# An antibody interface on a DUF1059 domain-containing protein

A phenylalanine on a loop just past a short helix marks this site on the target, a DUF1059 domain-containing protein. The binder is an antibody Fv, numbered sequentially along each chain.

Target sequence: MARQYIDCREFPSDSKCSIAISADSQEELLEAAVQHAVAVHGAKDTPEFREEVRRSMHAGTPPLKVA

Starting design: VH: QVQLLESGGKLVKPGGSLRLSCAASGFTVIDYWMIWIRQAPGKGLEWISYITAGGGREIYADSLMGRFTISRDNAKNSLYLQMNSLRTEDTAVYYCARIHLHDGGFLLLVLNIDHWGQGTLVTVSS VL: DIVMTQSPLSLPVTPGEPASISCRSSQSLLYSNGNNRFEWYLQKPGQSPQLLIYLASNRASGVPDRFSGSGSGTDFTLKISRVEAEDAGVYYCMQYSLPTITFGGGTKVEIK

The two are predicted to dock like this:
């Protein structure tokens, strides 16, 4: 399983969220990212939102700083 | 004050290559999504490519994939568009613009293209 | 791809009269959170485009209240309650149901 991540720093907004979440499975990453988005960003857990989260995943690990 | 200034547009023969530059001031390009949009003479607006913030991703219009590459240089606070294999239908004014994401954060996208440069003209002709 | 169809293509208007511009998308732009990923832009003669309306109905900073946007899903309307000479230009609708961004073909508003 290739490691993947999402990174809130890719979507800068007034929230200034700096969270990045990594996992070895896409399913683990998806669940963690969706829970984070619901709790922190006011997202709704819907199939449409989940698909958008999947499209935002990157292979590897998040950079130590935004370059 | 936010300013964007495109440069590099000129006359190029079909099959040629050209790199457009966009110098930004009043903000840091790495912290925003940035976008290229073109307008052929007498025609409407056509999205070309955007690049997300940070070490994000580059997204391209389907018809242009493989010929154009968007990039940025943090040290020069600049955005670039590398155009290869140019065709006459690529003749247009090319705009650099900034995307501001409002509210929510993450994928709660309230997306505003809030600042545009004045454009640079690319002419592709034999 | 999402197709954005504007009407009319050209709209001559007498100053002080109302104007109405329509935009139809080939797919719903209503996101599951209730927001329409839809905007209006104006390009005045000789100028770069500028944002007028975001989320279908919200005026951008500095936009006069004679401009109003409405609609949801696939059908959107921009209204100008009393057209002024400075309102001349080409109006574009735009969708951002990513990953793609699509502009409509434009509506040219001319002052008679």
């Amino acid at each position: 399983m290739a490691r993947q991540y999402i990174d809130c720093r890719e979507f800068p907004s007034d929230s200034k969220c700096s969270i990045a979440i990594s996992a070895d499975s896409q399913e683990e990453l998806l669940e963690a990212a969706v829970q984070h988005a619901v709790a922190v960003h006011g997202a709704k857990d819907t199939p449409e939102f989940r698909e958008e989260v999947r499209r935002s995943m990157h292979a590897g690990t998040p950079p130590l700083k935004v370059a | 004050q936010v300013q964007l200034l495109e440069s590099g547009g000129k006359l190029v023969k079909p099959g040629g290559s050209l790199r457009l530059s966009c110098a930004a001031s009043g903000f840091t390009v790495i912290d925003y999504w940035m976008i290229w949009i073109r307008q052929a003479p007498g025609k409407g607006l056509e999205w070309i490519s955007y690049i997300t913030a940070g070490g994000g991703r580059e997204i391209y219009a389907d018809s242009l994939m493989g010929r154009f590459t968007i990039s940025r240089d943090n040290a020069k606070n600049s955005l670039y568009l590398q155009m290869n294999s140019l065709r006459t239908e690529d003749t247009a004014v090319y705009y650099c613009a900034r995307i501001h994401l409002h509210d929510g954060g993450f994928l709660l996208l309230v997306l505003n293209i809030d600042h545009w440069g004045q454009g640079t003209l690319v002419t592709v002709s034999s | 791809d999402i197709v954005m169809t504007q009407s009319p293509l050209s709209l001559p208007v007498t100053p002080g009269e109302p104007a109405s511009i329509s935009c139809r998308s080939s797919q719903s732009l209503l996101y599951s959170n209730g927001n329409n990923r839809f905007e209006w832009y104006l390009q005045k003669p000789g100028q770069s485009p500028q944002l007028l309306i975001y989320l279908a109905s919200n005026r951008a900073s500095g936009v006069p209240d004679r401009f109003s946007g409405s609609g949801s899903g696939t059908d959107f309307t921009l209204k100008i309650s009393r057209v002024e000479a400075e309102d001349a230009g080409v109006y574009y609708c735009m969708q951002y149901s990513l990953p793609t961004i699509t502009f409509g073909g434009g509506t040219k508003v001319e002052i008679k």

That phenylalanine, target F11, meets heavy-chain W33, L101, F106 and L107. Its neighbor E10 faces CDR-H2, while the light chain lies against the target helix bearing E48, F49 and E52. All structures here are computed, and each change in binding reflects how a model rates the variant's interface, with nothing measured. Each variant is built on, and compared with, the best design so far, called the current lead.

## The heavy-chain loops around target E10, F11 and H41

Heavy-chain G104F replaces a CDR-H3 glycine whose backbone hydrogen-bonds to target H41. The variant is predicted to bind far worse. The hydrogen bond survives, the ring finds no partner, and light-chain S32 leaves target T46. These contacts do little to explain the drop; perhaps the loop needs glycine's flexibility.

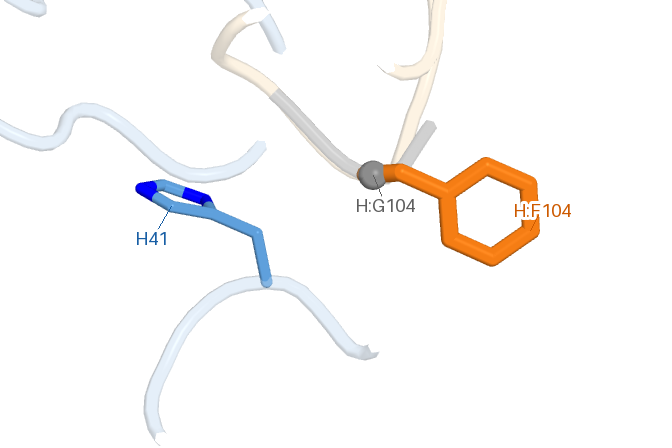
Heavy-chain G104F beside target H41, with the old side chain gray, the new one orange and target residues blue. These views use one predicted model apiece and draw its polar contacts as dashes; the discussion ignores those that don't recur across predictions.

The next variant combines heavy-chain T52E, G55P and L108F. T52 hydrogen-bonds to target E10, G55 has no stable partner, and L108 rests against target H41, G42 and A43. The calculation strongly disfavors the combination and yields no reliable complex. A glutamate facing E10 could be repelled, but no single mutation can be blamed.

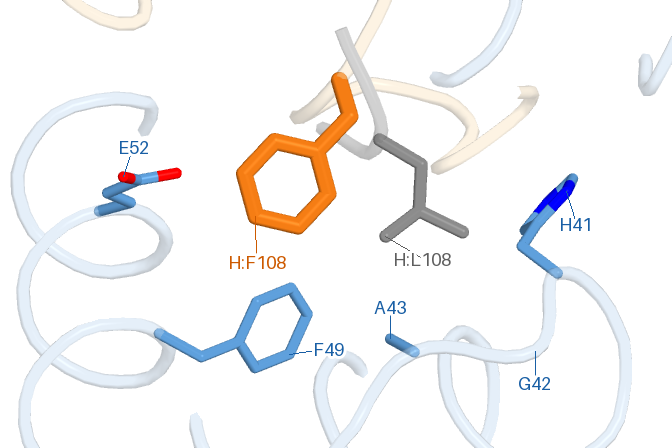
Heavy-chain L108F with target H41, G42, A43, F49 and E52.

Heavy-chain R57T removes an arginine that forms a salt bridge with target E10 and hydrogen-bonds along target R55 to H58. Predicted binding is about the same, and the lead stands. Threonine gives up that network but hydrogen-bonds to E10, which may compensate.

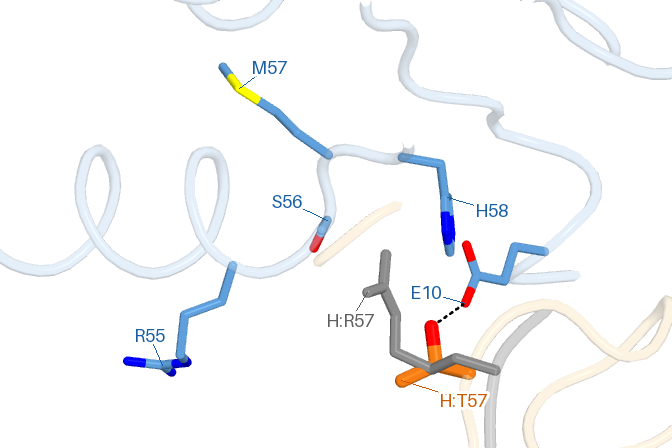
Heavy-chain R57T with target E10 and R55 to H58.

Heavy-chain G105S alters a glycine whose backbone hydrogen-bonds to target S13. It scores level with the lead and is not kept. Serine only grazes target S13 and H41, so the lost bond appears dispensable.

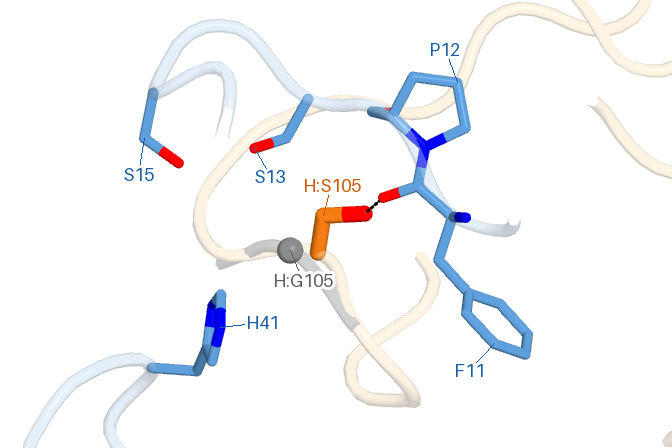
Heavy-chain G105S among target F11, P12, S13, S15 and H41.

In heavy-chain A53F, the original methyl group nestles against target E10 and P12. By the model, this variant is much less likely to bind. No dependable pose emerges, plausibly because a ring cannot fit where alanine sits so close to the target loop.

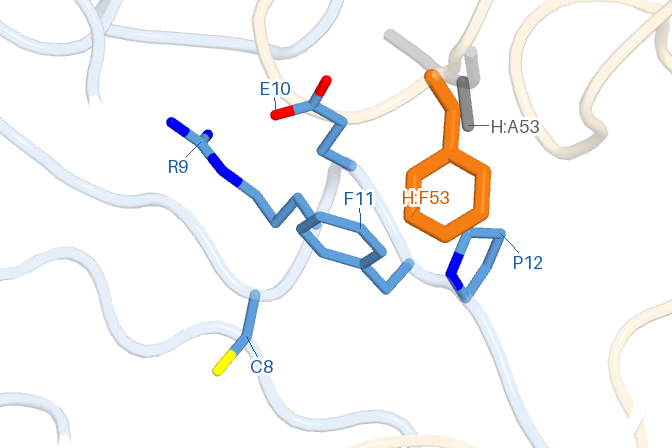
Heavy-chain A53F, laid onto the earlier design's pose, with target C8 to P12.

Heavy-chain L107V shortens a leucine touching target F11, F49, E52, V53 and S56. The calculation shows no real preference, so leucine stays. Valine keeps F49, E52 and V53, while heavy-chain F106 trades target F11 and A37 for D7, A33 and H36. The loop seems to absorb the change by repacking.

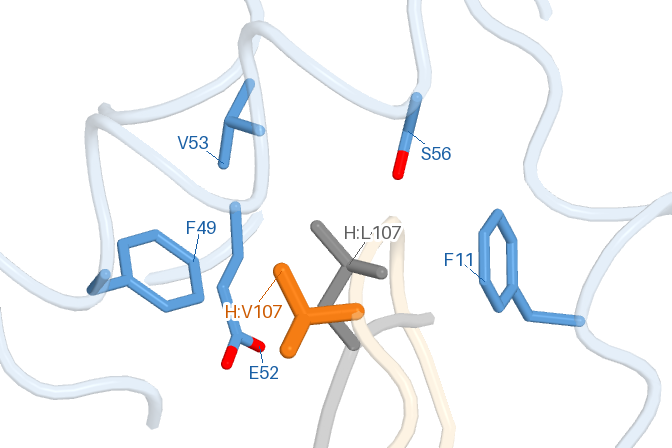
Heavy-chain L107V with target F11, F49, E52, V53 and S56.

## The edges near target P63 and R55

Heavy-chain G55P now appears alone, at a glycine with no lasting target contact. It is predicted to bind better and becomes the current lead. Proline lies against target P63, and heavy-chain L101 gains target P12. Added nonpolar contact and a stiffer CDR-H2 may both help. The earlier triple variant therefore probably suffered from T52E, L108F or the combination.

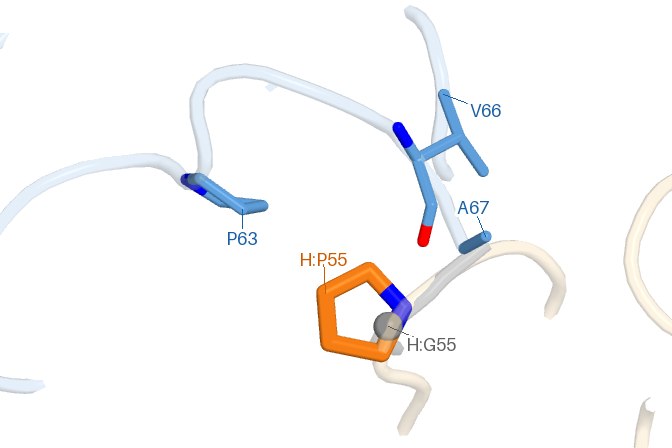
Heavy-chain G55P near target P63, V66 and A67.

Light-chain P99F changes a CDR-L3 proline that just brushes target R55. Predicted binding is stronger, and the mutation joins the lead. The ring reaches target E52 and R55, and heavy-chain L109 now meets target F11. Long charged side chains have nonpolar stems, which probably give the ring a surface to cover.

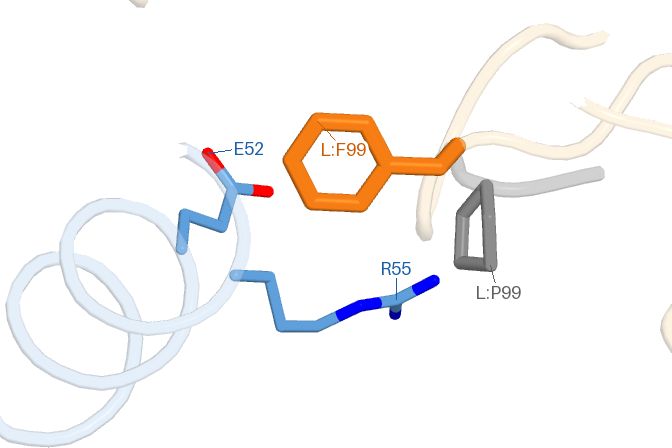
Light-chain P99F beside target E52 and R55.

## The target loop from E10 to D14

Heavy-chain W33G, A53H and L107W come together. W33 hydrogen-bonds to the backbone of target E10 and touches F11, A53 meets E10 and P12, and L107 bridges F11 and the E52 helix. The variant scores far below the lead, and the model cannot place it with confidence. Losing the indole or crowding either other position could be responsible.

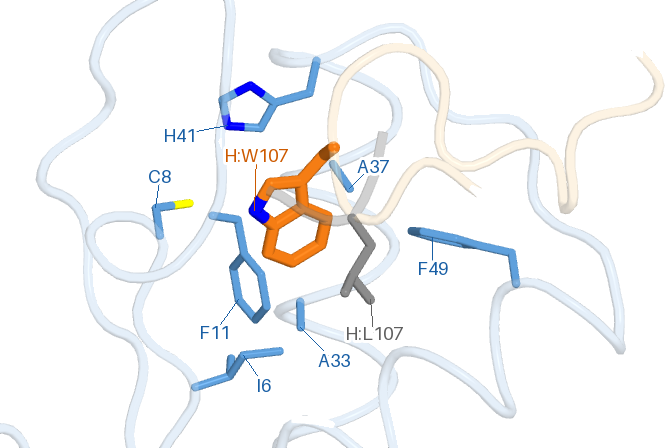
Heavy-chain L107W with target I6, C8, F11, A33, A37, H41 and F49.

Heavy-chain H100R replaces a histidine that makes no consistent contact. Predicted binding hardly moves, and the lead is unchanged. Arginine does form a salt bridge with target D14, but the cost of taking both charges out of water may cancel the gain.

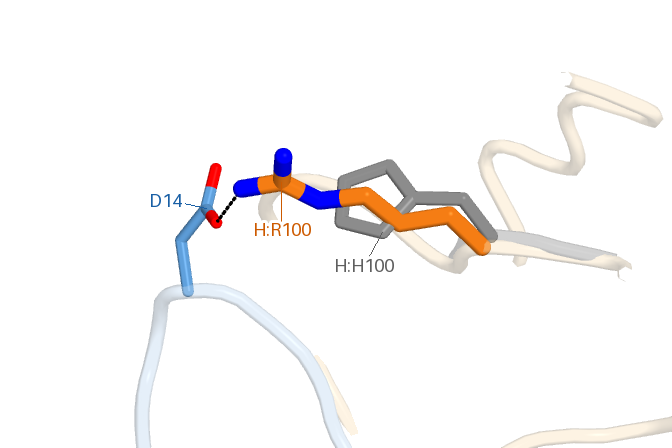
Heavy-chain H100R with target D14.

## The target's C-terminal stretch and the E48 helix

One variant carries heavy-chain G54F with light-chain L30V and Y31F. G54 skims target V66, L30 has no regular partner, and Y31 touches target E48 and E52, hydrogen-bonding to the latter. The calculation favors this set, and all three mutations enter the lead.

Heavy-chain F54 lies against target R9, P63, L64 and K65 and makes a backbone hydrogen bond with E10. Nearby, heavy-chain I30 moves from target A67 to K65, D31 forms a salt bridge with K65, and P55 gains target Y5. Light-chain V30 only grazes target E48, while F31 touches E48, F49 and E52 without the hydrogen bond. The new surface under F54 is a plausible cause, though this variant alone cannot assign credit.

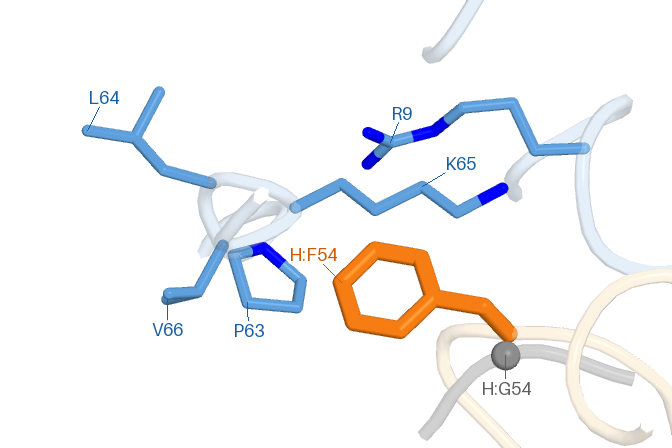
Heavy-chain G54F with target R9 and P63 to V66.

Next come heavy-chain F54Y, D103K and G104I. F54 occupies the patch between target R9 and P63 to K65. D103 sits near the like-charged target D14 and hydrogen-bonds through its backbone to S13, as G104 does to H41. Predicted binding is much weaker, with no trustworthy pose. Lysine might seem a good match for D14, but its effect cannot be separated here. G104I is a suspect, since phenylalanine there was also disfavored.

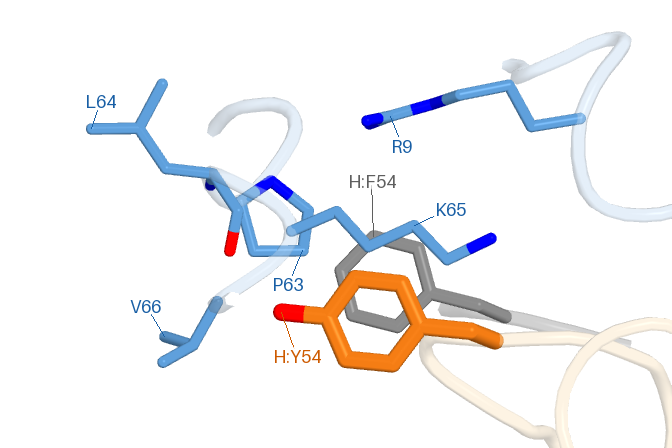
Heavy-chain F54Y, laid onto the earlier design's pose, with target R9 and P63 to V66.

Light-chain F31Y restores the hydroxyl to a ring touching target E48, F49 and E52. The variant scores about even with the lead, which keeps phenylalanine. The hydrogen bond to E52 returns without evident benefit, suggesting that Y31F contributed little to the earlier gain.

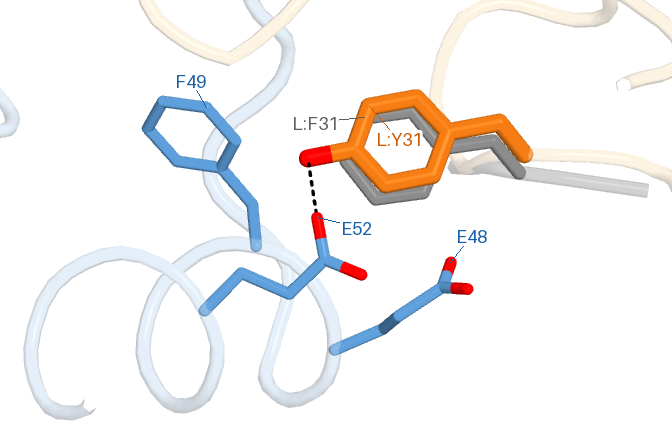
Light-chain F31Y with target E48, F49 and E52.

Heavy-chain P55F, L101S and L107Y form another variant. P55 now touches target Y5, D7, E10 and P63; L101 covers target F11 and P12; and L107 still spans F11 and the E52 helix. The model finds binding much less likely. F55 keeps proline's partners and adds target H58, but S101 scarcely reaches the target and Y107 retains only F49. Heavy-chain F54 also loses its backbone bond to E10. Uncovering F11 may be the problem, although the mutations are not separated.

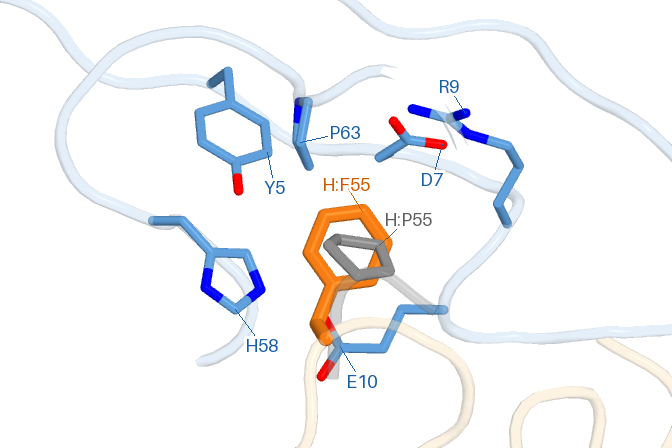
Heavy-chain P55F with target Y5, D7, R9, E10, H58 and P63.

Heavy-chain A53E and F54W are combined with light-chain F31D. A53 sits against target E10 and P12, F54 on the R9 and P63 to K65 patch, and F31 on the E48 helix. This design is predicted to bind far worse. W54 preserves phenylalanine's contacts, but E53 makes only glancing contact, D31 of the light chain has no stable partner, and the salt bridge to target K65 disappears. Repulsion is a reasonable guess, since both new acids replace residues that faced target glutamates.

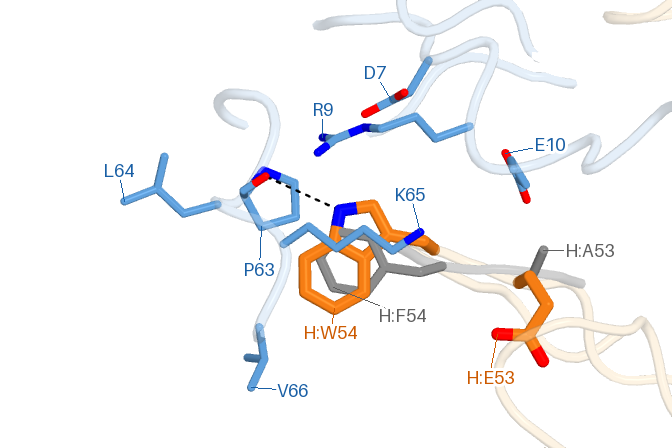
Heavy-chain F54W and A53E with target D7, R9, E10 and P63 to V66.

Heavy-chain F54G on its own removes the ring from target R9, P63, L64 and K65. The calculation strongly disfavors it. Glycine merely brushes R9 and V66, the backbone bond to E10 goes, and heavy-chain I30 and D31 both release K65. This reversal isolates position 54 and supports G54F as the main source of its three-mutation variant's gain.

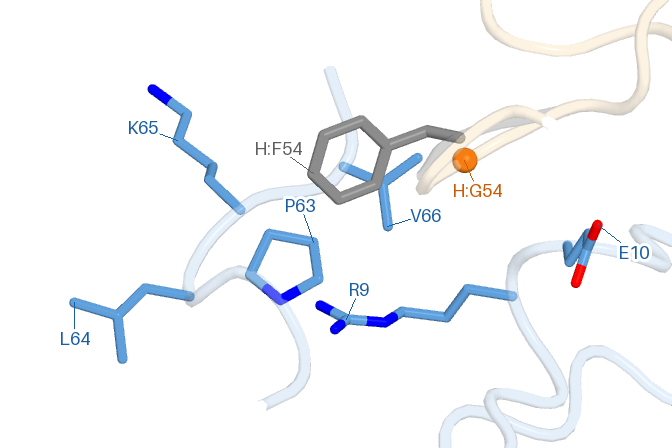
Heavy-chain F54G with target R9, E10 and P63 to V66.

Heavy-chain F54V puts a small branched side chain in place of the ring on that same patch. Predicted binding is weaker, and phenylalanine stays. Valine makes only light contact with target R9, E10 and P63, and heavy-chain R57 loses its salt bridge to E10. Valine falls less far than glycine, suggesting that nonpolar bulk helps but needs a ring's reach.

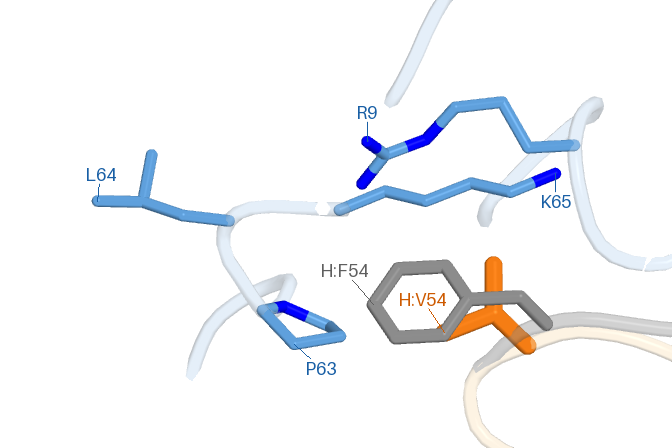
Heavy-chain F54V with target R9, P63, L64 and K65.

## The whole interface

The best design carries heavy-chain G54F and G55P with light-chain L30V, Y31F and P99F. It is predicted to bind far better than the start, and its interface is modelled with confidence.

Final design: VH: QVQLLESGGKLVKPGGSLRLSCAASGFTVIDYWMIWIRQAPGKGLEWISYITAFPGREIYADSLMGRFTISRDNAKNSLYLQMNSLRTEDTAVYYCARIHLHDGGFLLLVLNIDHWGQGTLVTVSS VL: DIVMTQSPLSLPVTPGEPASISCRSSQSLVFSNGNNRFEWYLQKPGQSPQLLIYLASNRASGVPDRFSGSGSGTDFTLKISRVEAEDAGVYYCMQYSLFTITFGGGTKVEIK

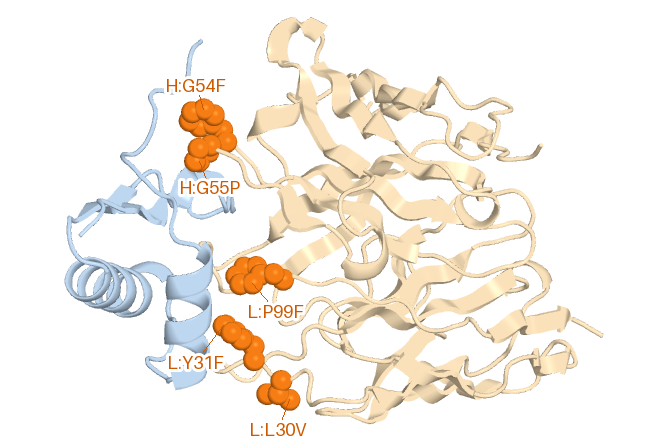
The final complex, with the target pale blue, the binder pale orange and side chains that differ from the start as orange spheres.

## What this target wants from a binder

The predictions favor nonpolar contact extending outward from target F11. Heavy-chain W33, L101, F106, L107 and L109 surround that residue, with F106 also reaching target I6, C8, A37, H41, F49 and V53. Of these binder positions, only 107 is tested alone, and it accepts valine as well as leucine.

The clearest predicted gains lie at the edges: phenylalanine at heavy-chain 54 against target R9 and P63 to K65, proline at heavy-chain 55 against P63, and phenylalanine at light-chain 99 against E52 and R55. Light-chain 31 takes either phenylalanine or tyrosine. Individual polar contacts seem to count for less, since adding a salt bridge to target D14, restoring a hydrogen bond to E52 or exchanging heavy-chain R57 for threonine leaves predicted binding about the same.

The calculations argue against bulk at heavy-chain A53 and G104, and against shrinking F54. With less certainty, because those mutations come in groups, they also discourage stripping side chains away from target F11 and placing acids opposite target E10, E48 and E52.